# Nanobody design against a DUF427 domain-containing protein

Target, a DUF427 domain-containing protein from Aurantimonadaceae: MTYASPAETRERITIEPSDRPVVVTFHDAVIASTKNSQILNEKGRDPVVYVPMGDVEMAFLEKTPKTTTCPFKGEASYWSISAEGAGAQDAIWAYESPREGVEAIAGHMAFDPRYFRVVVG

Starting nanobody, numbered sequentially along the chain: DVQLVESGGGLVQAGGSLRLSCAASGFTFSDYHMYWGRQAPGKGREWVSGIMWDGDFTAYASSVKGRFTISRDNAKNTLYLQMNNLKPEDTALYYCVKPDGEDDWSEQQFDENDYWGQGTQVTVSS

Backbone model:
Amino acid sequence: MTYASPAETRERITIEPSDRPVVVTFHDAVIASTKNSQILNEKGRDPVVYVPMGDVEMAFLEKTPKTTTCPFKGEASYWSISAEGAGAQDAIWAYESPREGVEAIAGHMAFDPRYFRVVVG
Amino acid sequence: DVQLVESGGGLVQAGGSLRLSCAASGFTFSDYHMYWGRQAPGKGREWVSGIMWDGDFTAYASSVKGRFTISRDNAKNTLYLQMNNLKPEDTALYYCVKPDGEDDWSEQQFDENDYWGQGTQVTVSS
Repeated sequence: MTYASPAETRERITIEPSDRPVVVTFHDAVIASTKNSQILNEKGRDPVVYVPMGDVEMAFLEKTPKTTTCPFKGEASYWSISAEGAGAQDAIWAYESPREGVEAIAGHMAFDPRYFRVVVG
Repeated sequence: DVQLVESGGGLVQAGGSLRLSCAASGFTFSDYHMYWGRQAPGKGREWVSGIMWDGDFTAYASSVKGRFTISRDNAKNTLYLQMNNLKPEDTALYYCVKPDGEDDWSEQQFDENDYWGQGTQVTVSS
């Protein structure tokens, strides 16, 4: 596995705390609500909202064996959701031990926009 | 519809070179990481190489590192694999692979939801 240096990571990725209200829904269920998010910006990409795990309704979620590894962010773990008679496999992820340069997203989750509506007020 | 069409395979003597191409359509190519995979007869699928959506980061399986070079041309929606110093053990059906999600970077493993092309045969004679 080839990993980026911290300098390469800081050149590509910035993370900013936000006190804007964030509500994450899956169909009609509110899965997360927070005013304490981390906004990850990657060069050439749309921002990704990372929500503290403590603000996520974990009862809807089941951790799966899926992992991926980003050379900048580290290893991602995945969760599936079941709510409102529907499900989405591996639709939520977190970097549980993020690499140097992206430590701010430790303890936070991101939500696949194909399945979740993420509203920032 | 995602479509991945590989080409450039063929029969080559050991030590030779081939360049594979993959024409991609049905999605925004420049938003996605891309991979090459291969499958030899009677074996499972093997991850060969990956390249990030913008081309700024590449990775290789240890068996091909130093011999193969992955590249992409986002203006032409095309993925490439330059294969040098080919060996008989490189004989396989080679596939262009698109991950399901834009942020799905992984090495040495494929996900069941990844999209695969039809493949192009590479045969290396001794």

Every structure and binding outcome here is a computed prediction, and none has been measured experimentally.

## CDR1, CDR3 and the target's M1 and R45

The E107T mutant is predicted to bind about as strongly as the starting design, which remains the reference. Both side chains at this CDR3 position rest against target M1, so the glutamate's charge seems dispensable here.

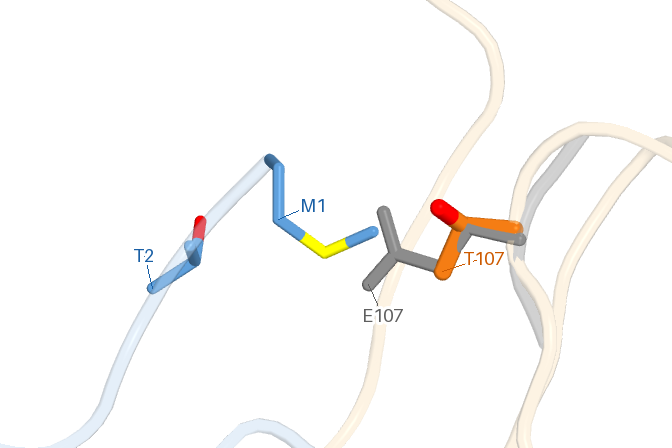
E107T beside target M1 and T2, with the old side chain gray, the new one orange and target residues blue. In every panel, a dashed line is a polar contact in that particular model; the description keeps to bonds found in a majority of the models.

H33R in CDR1 against the reference is a predicted tie and is not kept. Histidine only grazes target R45, while arginine puts a like charge near it. Binder A59 gains contact with target T2, but binder M52 leaves target P71 and binder D100 loses its salt bridge to target R114.

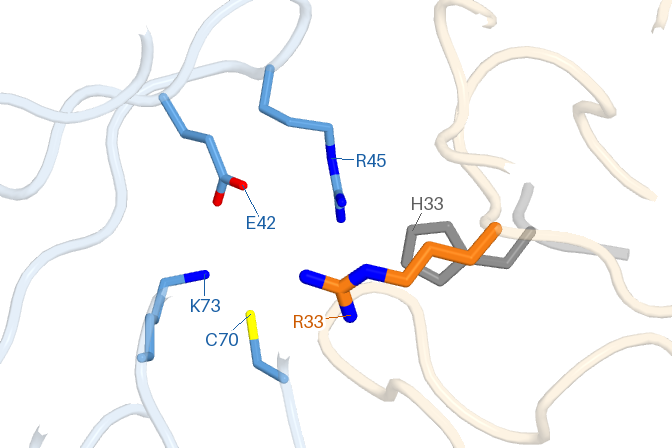
H33R with target E42, R45, C70 and K73.

In a word, the prediction for D103H in CDR3 is worse. The aspartate pairs with target R45, despite lying near the target's acidic E42. The mutant cannot be placed reliably, perhaps because a mostly neutral histidine cannot sustain that salt bridge.

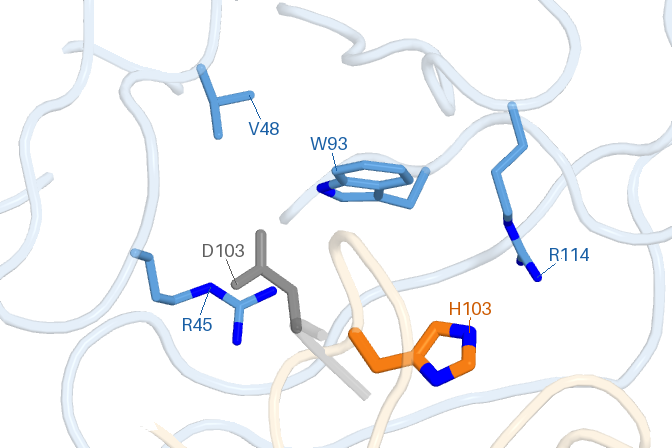
D103H with target R45, V48, W93 and R114.

## The CDRs along target P71, K66 and R12

Relative to the reference, F57V with S106T is predicted to bind worse. In CDR2, F57 lies against target T2 and P71, while CDR3's S106 only brushes target T68 and T69. Losing the ring is a plausible cost, but the mutant's pose is uncertain and the two effects cannot be separated.

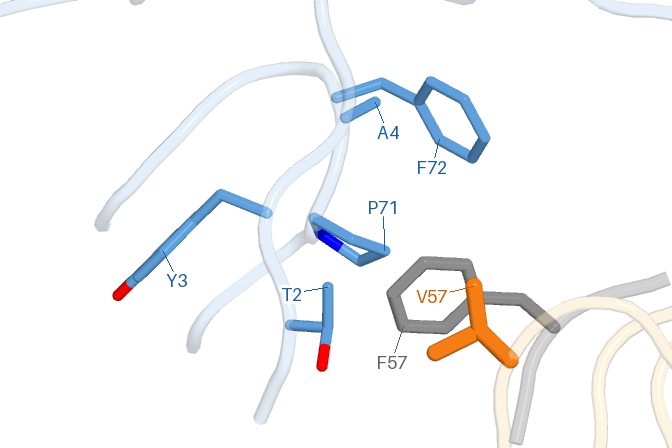
F57V with target T2, Y3, A4, P71 and F72.

Placed in the reference, D31E, D104L and E107N shift predicted binding unfavorably, leaving no dependable pose. Beforehand, CDR1's D31 makes a backbone hydrogen bond to target R45, and E107 touches target M1. CDR3's D104 forms a salt bridge with target K66 and a hydrogen bond with target Y78. Leucine's side chain can make neither, so it is a suspect, though untested alone.

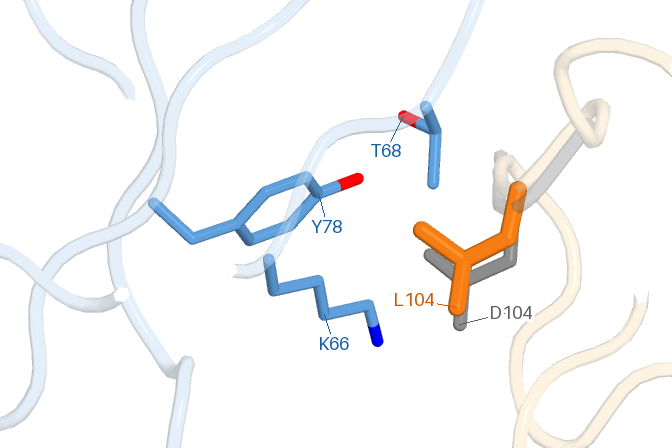
D104L with target K66, T68 and Y78.

The D31Y and W53S mutant is expected to bind less strongly. D31 bonds to target R45 through backbone, while CDR2's W53 covers target K43, G44 and R45. Serine offers far less surface than tryptophan, which may matter, but no trustworthy pose emerges and the tyrosine could also contribute.

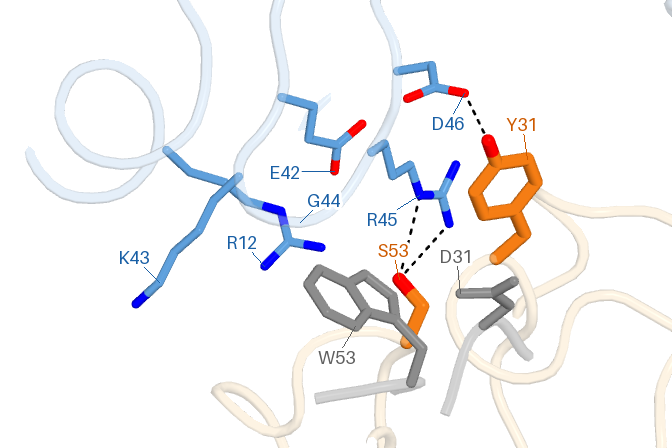
W53S and D31Y with target R12, K43, G44 and R45.

For D54Y with D56Y in CDR2, the predicted advantage goes to the reference. D54 forms a salt bridge with target R12, and D56 sits at that arginine's edge. The mutant's placement is unresolved, but replacing both charges with bulky rings plausibly suits this basic site poorly.

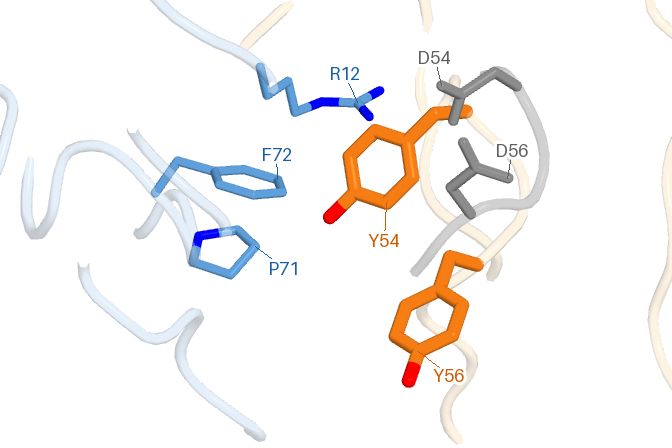
D54Y and D56Y with target R12, P71 and F72.

## Around target T69, F72 and the N-terminus

The predicted verdict on S106K is better, and it becomes the reference. Serine skims target T68 and T69, and lysine holds no lasting contact, so the benefit seems indirect. Binder D104 gains a hydrogen bond to target T69's backbone, and binder E107 now touches and hydrogen-bonds to target T2. Binder D103 escapes the like charge of target E42, although binder D100 and E102 lose their bonds to target R114 and R45, respectively.

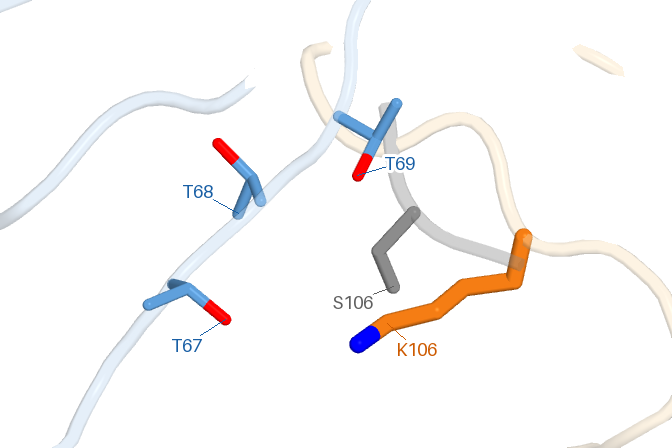
S106K with target T67, T68 and T69.

M52L with Q108G is predicted to bind better than the reference, and both mutations carry forward. In CDR2, leucine meets target P71 and F72 just as methionine does, while CDR3 position 108 stays clear of the target either way. The contacts do not explain the gain.

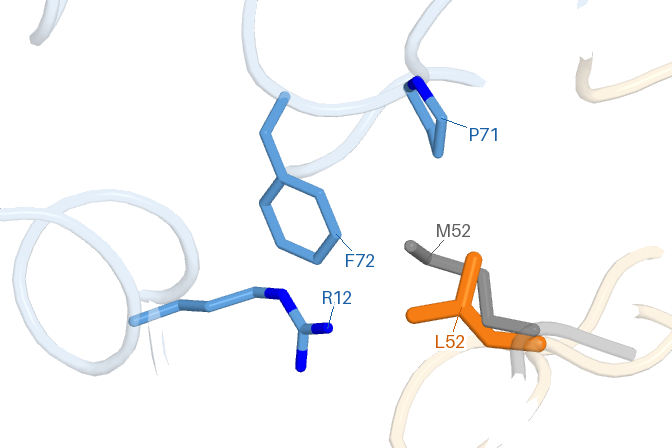
M52L with target R12, P71 and F72.

Together, G101D, E102P and E107T in CDR3 shift modelled binding favorably and join the reference. D101 adds a salt bridge to target K66 where glycine has no stable contact. P102 gives up a marginal contact with target R45 and may stiffen the loop. T107 trades glutamate's M1 contact and T2 hydrogen bonds for a place against target T2 and Y3. Binder W47 and W105 also reach target T2, and binder F57 reaches target E8. The new charge pair is an attractive explanation, since E107T alone is neutral in the starting design, but it is not isolated.

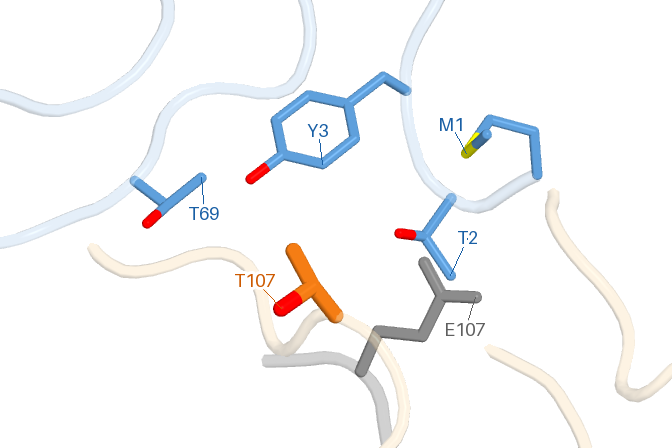
E107T with target M1, T2, Y3 and T69.

## CDR2 and target R12 and K43

The W53R, D54S and K106D mutant is predicted to bind far less strongly, and it has no credible pose. It removes the tryptophan lying on target G44 and R45, removes the aspartate paired with target R12, and reverses the charge at position 106, which has no firm contact. Making CDR2 more positive beside basic target residues is a likely liability, though any of the three could contribute.

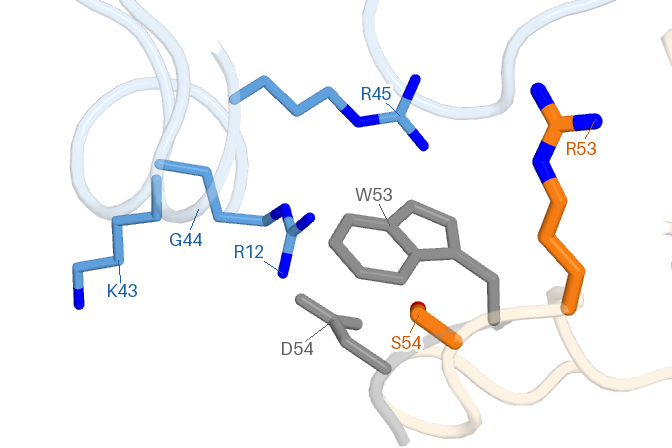
W53R and D54S with target R12, K43, G44 and R45.

For D56Y alone, the reference holds a large predicted advantage. By now D56 forms salt bridges with target R12 and K43. Tyrosine instead hydrogen-bonds to target E8 and leans on target F72, and the pose shifts. Binder D31 and D103 regain bonds to target R45, but binder W47 and A59 leave target T2. The new contacts apparently cannot replace a well-placed negative charge.

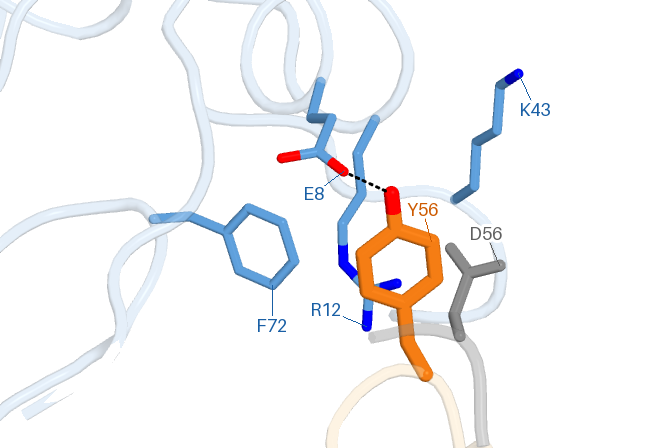
D56Y with target E8, R12, K43 and F72.

## Target P71, F72 and their neighbors

W105F in CDR3 is predicted to be better and enters the reference. Tryptophan touches target P71 and hydrogen-bonds to the backbones of target T2 and T69, whereas phenylalanine keeps only the P71 contact. The binder repositions: its W47 moves from target T2 to M1, its L52 moves from target P71 to R12, and its D56 loses the R12 salt bridge. The smaller ring may ease the fit, but the contacts give no clear reason.

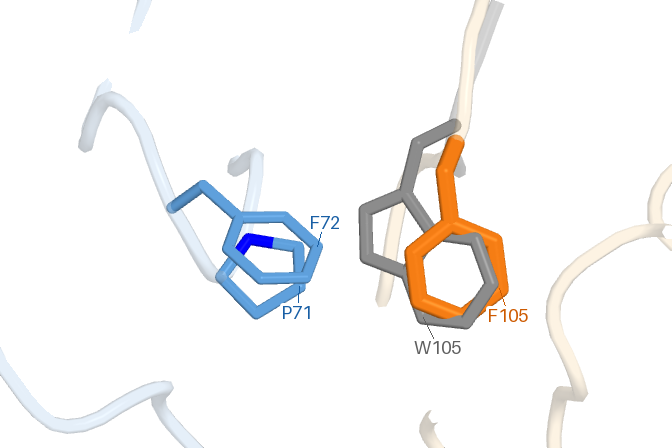
W105F with target P71 and F72, the old binder laid onto the new pose.

Relative to the reference, L52D is expected to bind far worse. Leucine touches target R12 and F72, while aspartate forms a salt bridge with R12 and abandons F72. Binder D54 loses its own bridge to R12, and binder Y60 loses a backbone hydrogen bond to target T2. The new charge seems merely to displace an existing partner while sacrificing nonpolar contact.

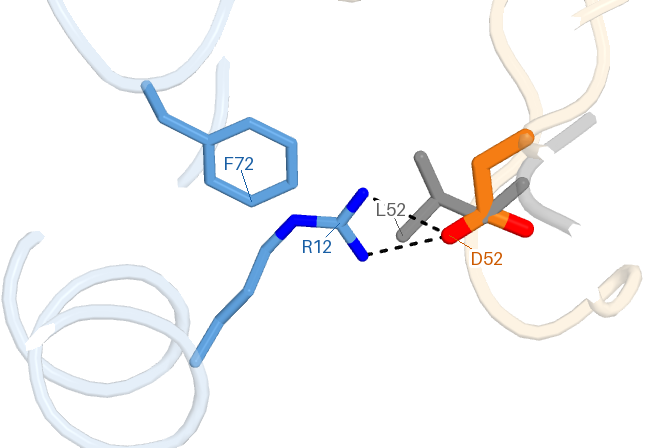
L52D with target R12 and F72.

D54Y with T107H shifts predicted binding sharply for the worse, leaving the pose undetermined. In the reference, D54 bridges target R12 and K43, while T107 nestles against target M1 and P71 and hydrogen-bonds to target T69's backbone. Lost charge, crowding by histidine or both could be responsible.

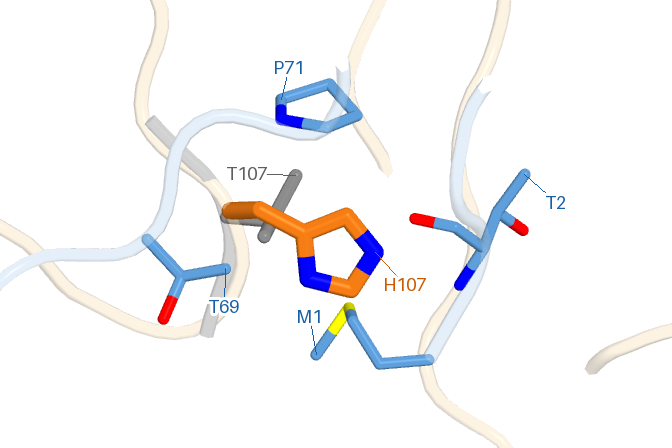
T107H with target M1, T2, T69 and P71, the variant laid onto the earlier design's pose.

The L52I mutant is predicted to bind more strongly and becomes the reference. Isoleucine keeps leucine's contact with target F72 but releases R12, and the pose shifts. Binder D56 and D101 recover salt bridges to target R12 and K66, respectively, and binder F57 returns to target T2. Binder W47 leaves target M1, and binder W53 leaves target K43. Branching nearer the backbone may fit F72 while leaving R12 accessible to the aspartates.

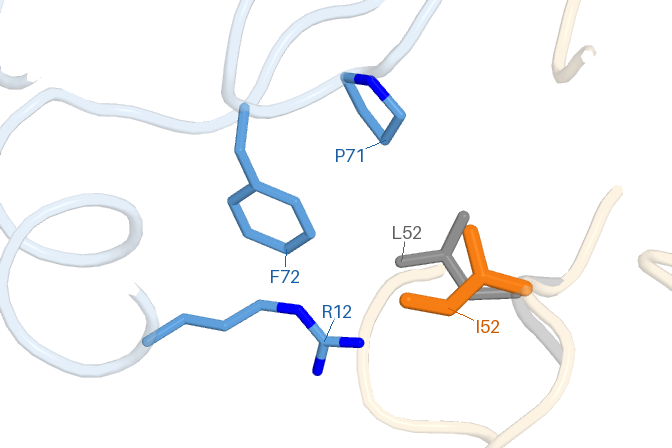
L52I with target R12, P71 and F72, the old binder laid onto the new pose.

## What the target wants

The best design carries M52I, G101D, E102P, W105F, S106K, E107T and Q108G. It is predicted to bind far better than the start, with a confidently modelled interface.

Final sequence: DVQLVESGGGLVQAGGSLRLSCAASGFTFSDYHMYWGRQAPGKGREWVSGIIWDGDFTAYASSVKGRFTISRDNAKNTLYLQMNNLKPEDTALYYCVKPDDPDDFKTGQFDENDYWGQGTQVTVSS

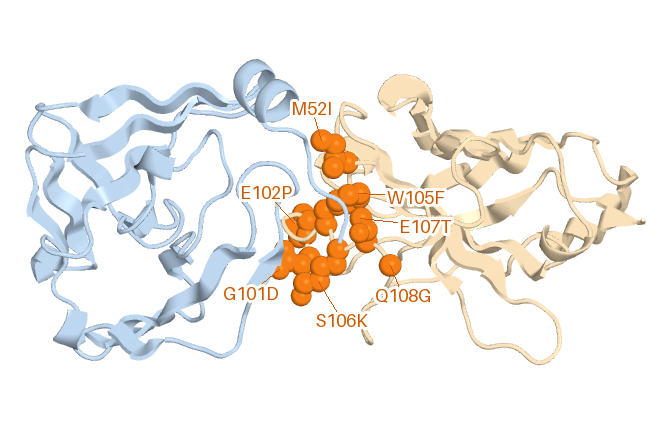
The final complex, with the target pale blue, the binder pale orange and side chains that differ from the start as orange spheres.

The predictions favor nonpolar contact with target P71 and F72, flanked by acidic binder residues. Binder I52 meets F72, F105 meets P71, and F57 spans both along with the target's N-terminal stretch. Binder W53 covers target G44 and R45. Among the acids, binder D54 and D56 share target R12, D56 also reaches target K43, and D101 pairs with target K66.

In CDR3, D104 and F105 hydrogen-bond to target T69's backbone, the favored K106 ends up against T69, and a compact T107 fits target M1 and T2.

The clearest things to avoid, by these predictions, are an acid at binder position 52 and tyrosine in place of D56. Histidine at 103 also fares poorly in the starting design, although D103 makes no notable final contact. Shrinking W53 or F57, removing the charge of D54 or D104, and putting histidine at 107 all look risky, but that evidence comes only from combined mutations.